The starting design is a nanobody that sits across the strands of a bacterial DUF6883 domain-containing protein, gripping an adjoining loop with both its CDRs and its framework.

Target: MKLPHADRLEVPQVKVVQYLLSSTHRAGRGKAGFFSAFGFQVSAWEALADALRQQARDNAVTLLENTPFGTRYIIEGPLVAQNGRQLQVRTVWFIDEGGQAPRLVTAYPLKRRTP

Starting binder: QVQLVESGGGVVQPGRSLRLSCAASGFDSDDYVMGWYRQAPGKQRELVASIGLSDGSTNYADSVKGRFTISRDNSKNTMYLQMNSLKPEDTAVYYCATDDLSNTYRPAEVHWGQGTQVTVSS

This is the structural model for those sequences.
Amino acid sequence: MKLPHADRLEVPQVKVVQYLLSSTHRAGRGKAGFFSAFGFQVSAWEALADALRQQARDNAVTLLENTPFGTRYIIEGPLVAQNGRQLQVRTVWFIDEGGQAPRLVTAYPLKRRTP
Amino acid sequence: QVQLVESGGGVVQPGRSLRLSCAASGFDSDDYVMGWYRQAPGKQRELVASIGLSDGSTNYADSVKGRFTISRDNSKNTMYLQMNSLKPEDTAVYYCATDDLSNTYRPAEVHWGQGTQVTVSS
Repeated sequence: MKLPHADRLEVPQVKVVQYLLSSTHRAGRGKAGFFSAFGFQVSAWEALADALRQQARDNAVTLLENTPFGTRYIIEGPLVAQNGRQLQVRTVWFIDEGGQAPRLVTAYPLKRRTP
Repeated sequence: QVQLVESGGGVVQPGRSLRLSCAASGFDSDDYVMGWYRQAPGKQRELVASIGLSDGSTNYADSVKGRFTISRDNSKNTMYLQMNSLKPEDTAVYYCATDDLSNTYRPAEVHWGQGTQVTVSS
């Protein structure tokens, strides 16, 4: 199954700049280190936003969960970095109840093999 | 762990305003949605409004658009619902609720407040 309304993926600038790429955001700073190490920068935040949208379009939904506020979609698969490397990430998207546009909730690397 | 305490309900005449508050504590994850549901007697509980805590994204039921405004105080874990131009049809118990949007390993666990009564009557 693919994410519904994949032509309307919303990646708010504030989510990218003030959360995913923010070195000072308490909940997001670990993610910022990850994405910046792969060359994504605040000054060109649209590159990360576009990469996240493409990851969501190219991969199947791993998990779907209905909630009283809407539907959460988890998508696991490669994100293409600026240097051409593919990074295994999880993106989480949310369609609000009554809405038709998935918005990005969060994104982070998939857990590596644990010894 | 998450605790929600509503306040601000009451009895008002049509056309008047009320502001509901929801004080929250115990958040331990990356992103939550908070919002208000309402339930009139004999009816199903329905979503009124919601706000994403990380990006401020709002969502409103069609029946309240233009009249109700959801907001959050960034310095407090408190959410507000400003209800203007109230109608008798808005009479219901209003519940604050929240869900951890970033929880990818477990089924969603929605936390509900106890509810506050809003009555719009002449």

The binder surrounds the target's loop residues Pro68 and Phe69, runs CDR3 along target Arg72, and forms salt bridges with target Lys15 and Arg103. Numbering is sequential along each chain and follows no antibody scheme. All structures and binding changes here come from computation, with nothing measured in the lab.

## Variant 1

Problem: Binder Asn59 rests on target Asp96 and hydrogen-bonds to the Glu97 backbone, while binder Thr98 grazes target Phe69. Does Asn59Lys/Thr98Ile damage the interface?

Solution: Yes, predicted binding suffers, and the starting design remains the current lead. The variant cannot be placed reliably, so loss of the backbone bond is only a possible cause.

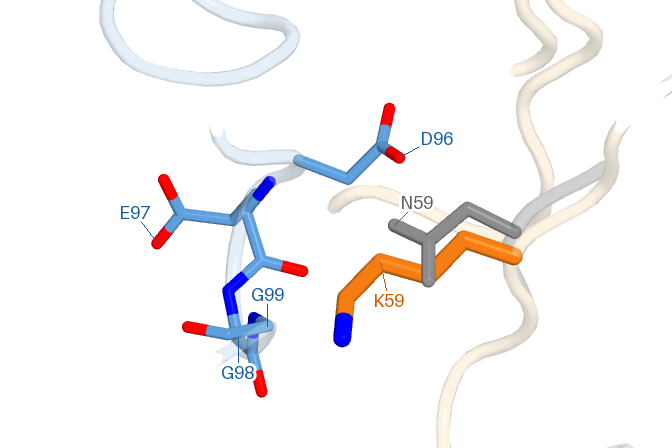
Asn59Lys is overlaid on the earlier pose, with the old side chain gray, the new one orange, and target Asp96 and Glu97 blue. These views use one predicted model apiece and draw its polar contacts as dashes; the discussion ignores those that don't recur across predictions.

## Variant 2

Problem: Binder Asp30 lies against target Tyr19 and pairs with Lys31, and binder Ala97 touches target Phe69. Does Asp30Met/Ala97Trp strengthen binding?

Solution: No, modelled binding gets much weaker, and no dependable pose emerges. Methionine cannot keep the salt bridge, and tryptophan may be too large for alanine's space.

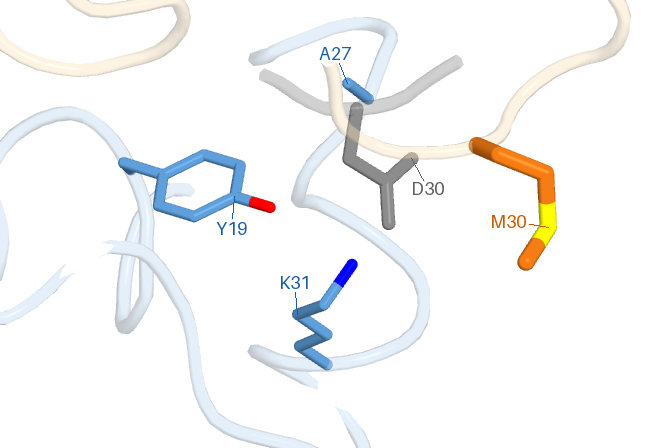
Asp30Met is shown with target Tyr19, Ala27 and Lys31.

## Variant 3

Problem: Val33 in CDR1 contacts target Phe69, and Ser54 in CDR2 hydrogen-bonds to target Lys15. Is Val33Ile/Ser54Val a better binder than the current lead?

Solution: Yes, it is predicted to be far better and becomes the lead. Ile33 reaches target Phe94 as well as Phe69, and Val54 leans on target Lys15. Added nonpolar contact plausibly outweighs the losses elsewhere: binder Asp99's salt bridge to target Arg72, and binder Tyr105's hold on target Arg90.

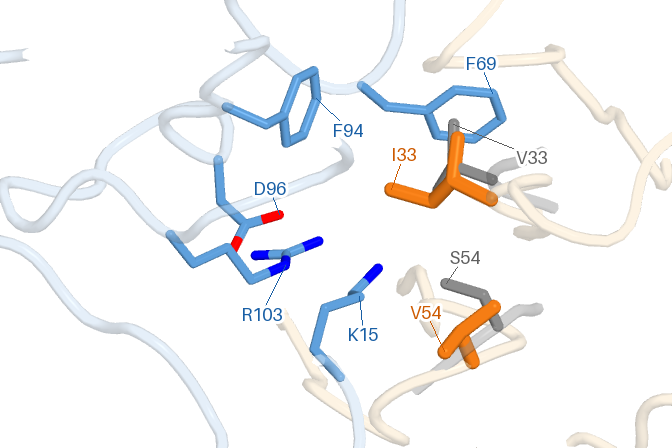
Val33Ile/Ser54Val is shown with target Lys15, Phe69 and Phe94.

## Variant 4

Problem: In CDR2, Asp55 touches target Pro12 and forms a salt bridge with Arg103, to which binder Ser57 hydrogen-bonds. True or false: Asp55Arg/Ser57Ala would cost some binding.

Solution: True, much of the predicted binding is lost, and the pose is uncertain. The swaps put like charges together and remove a hydroxyl, probably depriving target Arg103 of both partners.

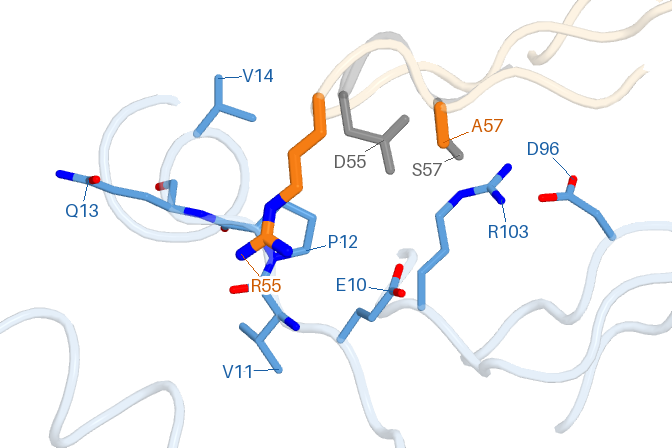
Asp55Arg/Ser57Ala is overlaid on the earlier pose near target Pro12 and Arg103.

## Variant 5

Problem: In CDR3, Ala97 meets target Phe69, while Thr104 touches target Ile74 and hydrogen-bonds to Arg90 and Tyr108. Does Ala97Trp/Thr104Gln harm the interface?

Solution: Yes, computed binding suffers badly, with no trustworthy placement. Both variants containing Trp97 fare very poorly, which suggests crowding at target Phe69, though neither isolates that swap.

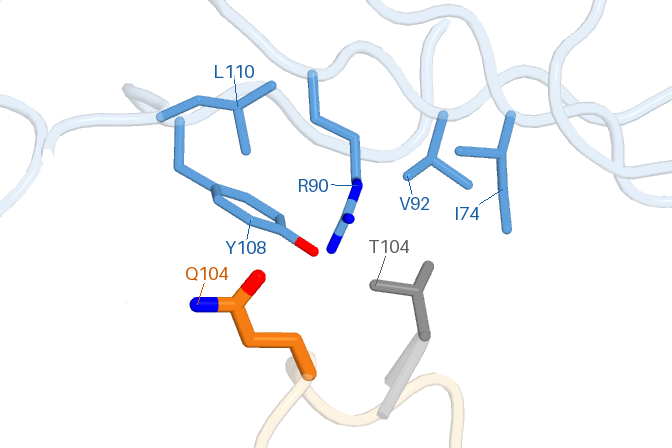
Thr104Gln is overlaid on the earlier pose near target Ile74, Arg90 and Tyr108.

## Variant 6

Problem: Binder Asp99 now rests on target Phe69 without its salt bridge, and binder Thr104 still meets target Ile74, Arg90 and Tyr108. Does Asp99Met/Thr104Val strengthen binding?

Solution: Yes, predicted binding strengthens, and both swaps carry forward. Met99 spreads over target Thr67, Phe69 and Phe94, while Val104 gives up threonine's hydrogen bonds and nestles against target Ile74 and Val92. Binder Tyr105 regains its bond to target Arg90. Nonpolar side chains seem to suit these largely hydrophobic patches.

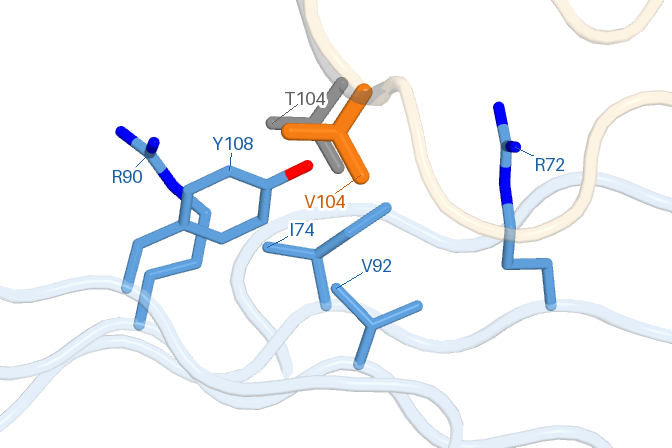
Thr104Val is shown with target Ile74, Arg90 and Val92.

## Variant 7

Problem: Binder Asn59 contacts target Asp96 and the Glu97 backbone, and the backbone of CDR3's Ala108 bonds to target Glu65. Does Asn59Asp/Ala108Ser outperform the current lead?

Solution: No, it is modelled as a poorer binder. Ser108 adds hydrogen bonds to target Glu65 and Arg72, but binder Asp59 loses the backbone bond. Its negative charge beside target Asp96 may outweigh those additions.

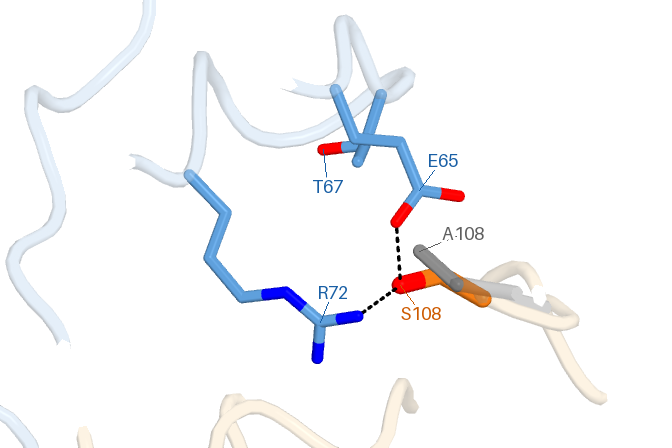
Ala108Ser is shown with target Glu65, Thr67 and Arg72.

## Variant 8

Problem: Gly35 in CDR1 just brushes target Phe69, and Ser102 in CDR3 makes a backbone hydrogen bond to target Tyr108. True or false: Gly35Phe/Ser102Arg would cost binding.

Solution: True, the expected loss is large. No reliable pose is available to explain it, though either bulky replacement could crowd the interface.

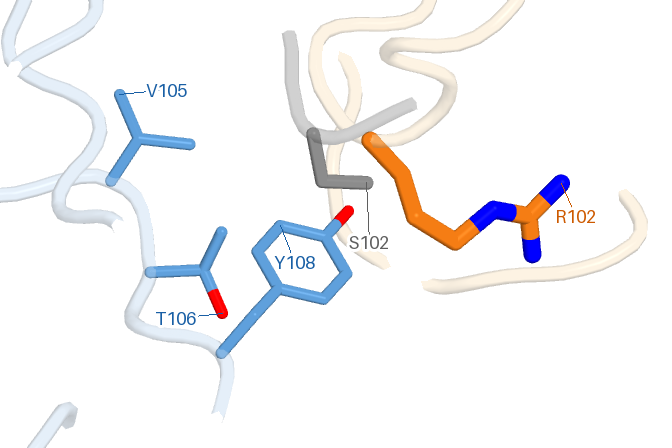
Ser102Arg is overlaid on the earlier pose near target Val105, Thr106 and Tyr108.

## Variant 9

Problem: Gly52 in CDR2 hardly reaches target Arg103, and Tyr105 in CDR3 hydrogen-bonds to target Arg90. Does Gly52Trp/Tyr105Arg damage the interface?

Solution: No, it is predicted to benefit binding, and the variant takes the lead. Trp52 covers target Phe94, Arg103 and Val105 and hydrogen-bonds to Asp96. Binder Arg105 only skims the target, although its neighbour Arg106 gains contact with target Leu63. Binder Val54 and Asp55 lose touch with target Lys15 and Pro12, respectively. Tryptophan filling vacant space is a likely explanation, but the two swaps are not separated.

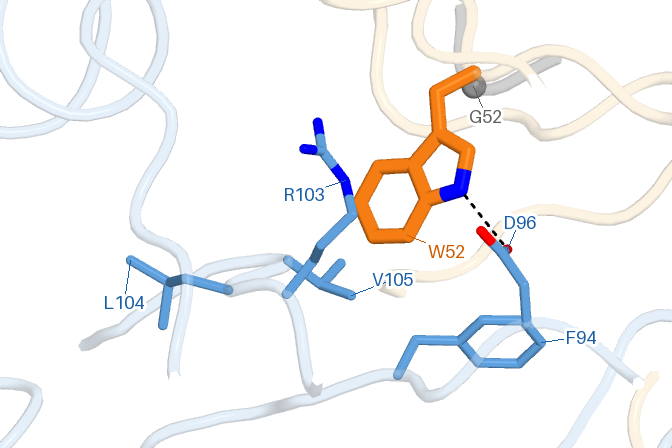
Gly52Trp is shown with target Phe94, Asp96, Arg103 and Val105.

## Variant 10

Problem: Ser29 in CDR1 has no consistent target contact, and Ser57 in CDR2 now only grazes target Arg103. Does Ser29Glu/Ser57Gly strengthen binding?

Solution: No, computed binding gets weaker. Neither new residue holds the target steadily, and binder Arg106 leaves target Leu63. The contacts offer no clear cause.

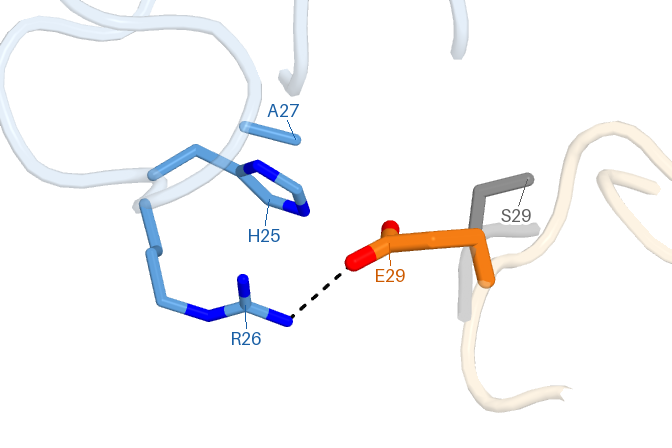
Ser29Glu is shown with target His25, Arg26 and Ala27.

## Variant 11

Problem: In CDR3, Thr98 brushes target Phe69, and Met99 lies on target Thr67 and Phe69. Is Thr98Gln/Met99Ile a better binder than the current lead?

Solution: No, it is predicted to be far poorer. Both positions keep their partners, but binder Asp100 loses its backbone bond to target Arg72, and binder Asp30 leaves target Tyr19. Changed side-chain branching may shift CDR3 and the binder's seating.

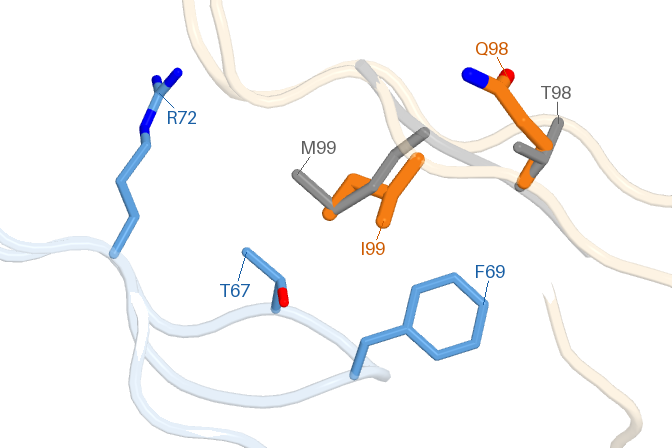
Thr98Gln/Met99Ile is shown with target Thr67, Phe69 and Arg72.

## Variant 12

Problem: Binder Gly35 lightly touches target Phe69, and binder Ala108 bonds through its backbone to target Glu65. True or false: Gly35Ile/Ala108Val would cost binding.

Solution: True, modelled binding falls steeply. Ile35 presses on target Phe69, and Val108 adds contact with target Glu65, Thr67 and Arg72. However, binder Ile33 loses target Phe69 and binder Asp30 loses target Tyr19, so the extra bulk may displace existing contacts.

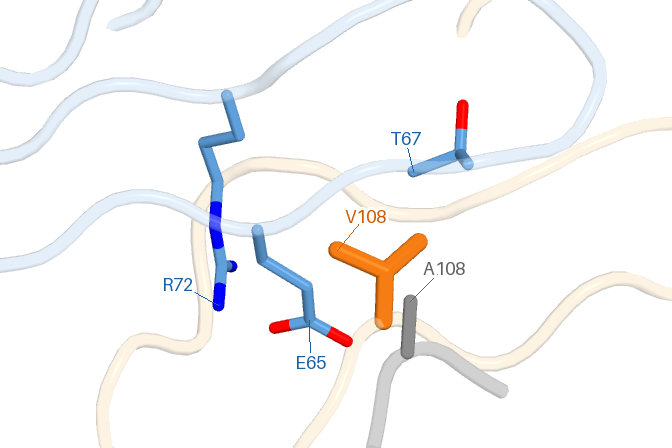
Ala108Val is shown with target Glu65, Thr67 and Arg72.

## Variant 13

Problem: Binder Trp52 covers target Phe94, Arg103 and Val105 and bonds to Asp96, while binder Ala108 bonds to target Glu65. Does Trp52Ser/Ala108Ser harm the interface?

Solution: Yes, predicted binding suffers greatly. Ser108 still bonds to target Glu65, but Ser52 scarcely reaches target Arg103, and binder Asp30 moves from target Tyr19 to His25. Uncovering the patch beneath tryptophan probably contributes.

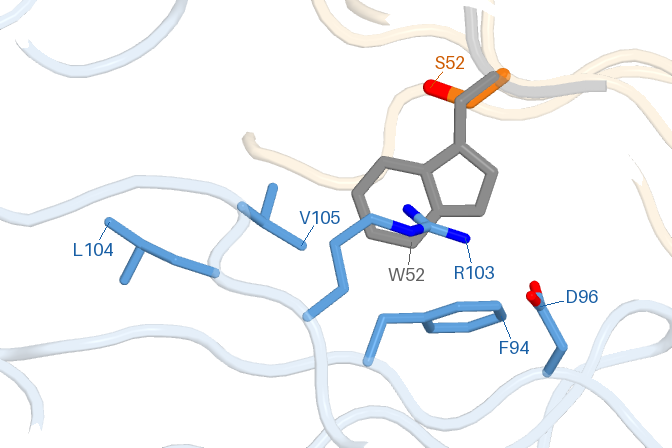
Trp52Ser is shown with target Phe94, Asp96 and Arg103.

## Variant 14

Problem: Binder Trp52 and Leu101 both touch target Phe94 and Val105, and the leucine's backbone bonds to target Arg72. Does Trp52Phe/Leu101Val strengthen binding?

Solution: No, expected binding gets far weaker. Phe52 loses target Val105 and the Asp96 hydrogen bond, while Val101 keeps its backbone bond but loses target Phe94. The smaller pair seems to cover this patch incompletely.

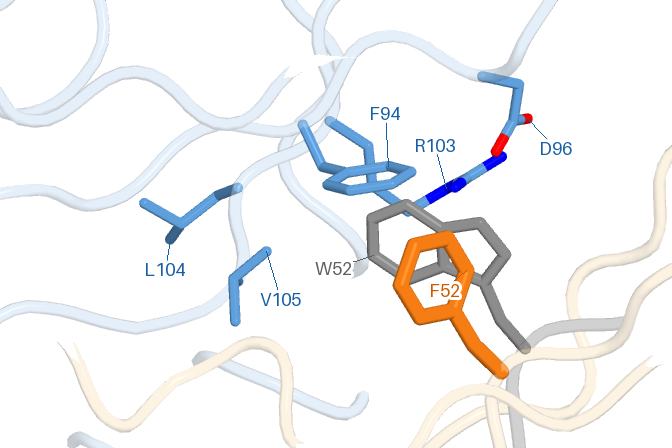
Trp52Phe is shown with target Phe94, Asp96 and Val105.

## Variant 15

Problem: Binder Trp52 hydrogen-bonds to target Asp96, as binder Ala108's backbone does to target Glu65. Does Trp52Phe/Ala108Pro make a better binder than the current lead?

Solution: No, it is computed to be much poorer. Phe52 touches target Phe94, Asp96 and Arg103, and Pro108 touches target Glu65 and Thr67, but both hydrogen bonds vanish. Phenylalanine has no ring NH and proline no backbone NH, which may explain the drop.

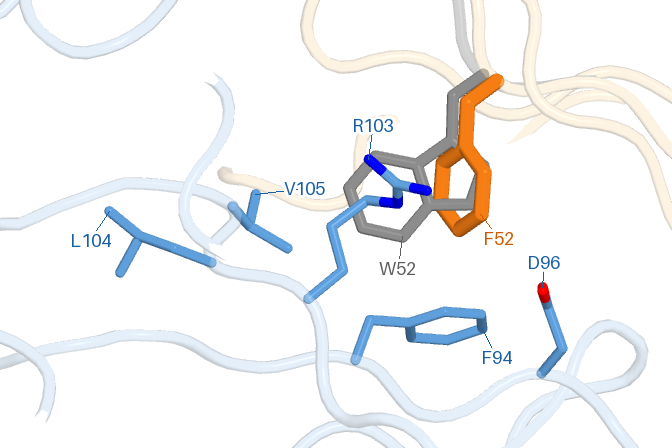
Trp52Phe is shown with target Phe94, Asp96 and Arg103.

## Variant 16

Problem: Binder Asn59 meets target Asp96 and the Glu97 backbone, and binder Thr98 skims target Phe69. True or false: Asn59His/Thr98Glu would cost binding.

Solution: True, predicted binding declines. His59 keeps asparagine's contacts and Glu98 still only skims target Phe69, so the contacts leave this result unexplained.

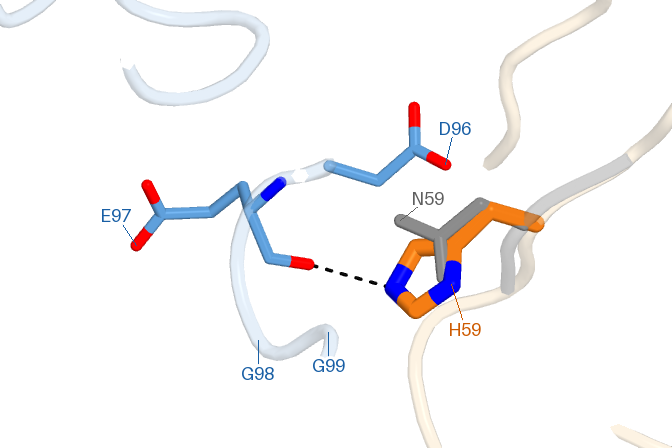
Asn59His is shown with target Asp96 and Glu97.

## The final design

The best design overall is variant 9, which carries Val33Ile/Gly52Trp/Ser54Val/Asp99Met/Thr104Val/Tyr105Arg and is predicted to bind far better than the start.

Final binder: QVQLVESGGGVVQPGRSLRLSCAASGFDSDDYIMGWYRQAPGKQRELVASIWLVDGSTNYADSVKGRFTISRDNSKNTMYLQMNSLKPEDTAVYYCATMDLSNVRRPAEVHWGQGTQVTVSS

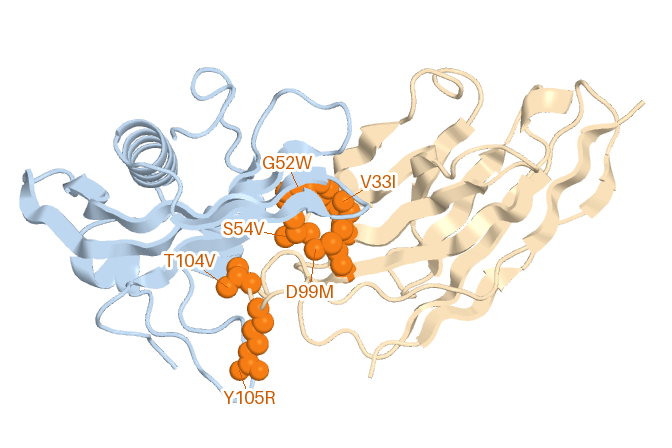
The final complex shows the target in pale blue and the binder in pale orange, with side chains changed from the start as orange spheres.

## What this target wants

Because every variant pairs two swaps, preferences at single positions are inferences. The predictions favor nonpolar cover: binder Ile33 and Met99 on target Phe69, binder Val54 on target Tyr19, and binder Val104 on target Ile74 and Val92. Over target Phe94 and Val105, they favor binder Leu101 alongside Trp52, whose broad ring also donates a hydrogen bond to target Asp96.

Around this core, they favor keeping polar anchors: binder Asp31 and Asp55 opposite target Lys15 and Arg103, binder Asp30 at target Tyr19, binder Asn59 at the target's Glu97 backbone, and CDR3 backbone bonds to target Arg72 and Glu65. Framework Tyr37 and Trp112 hold target Pro68, though no variant tests them.

The swaps to avoid, on these predictions, are those that enlarge binder Gly35, Ala97 or Ala108, shrink Trp52, replace Thr98, or place a like charge beside target Arg103 or Asp96. Added bulk appears to help where it fills open space and leaves the main anchors in place.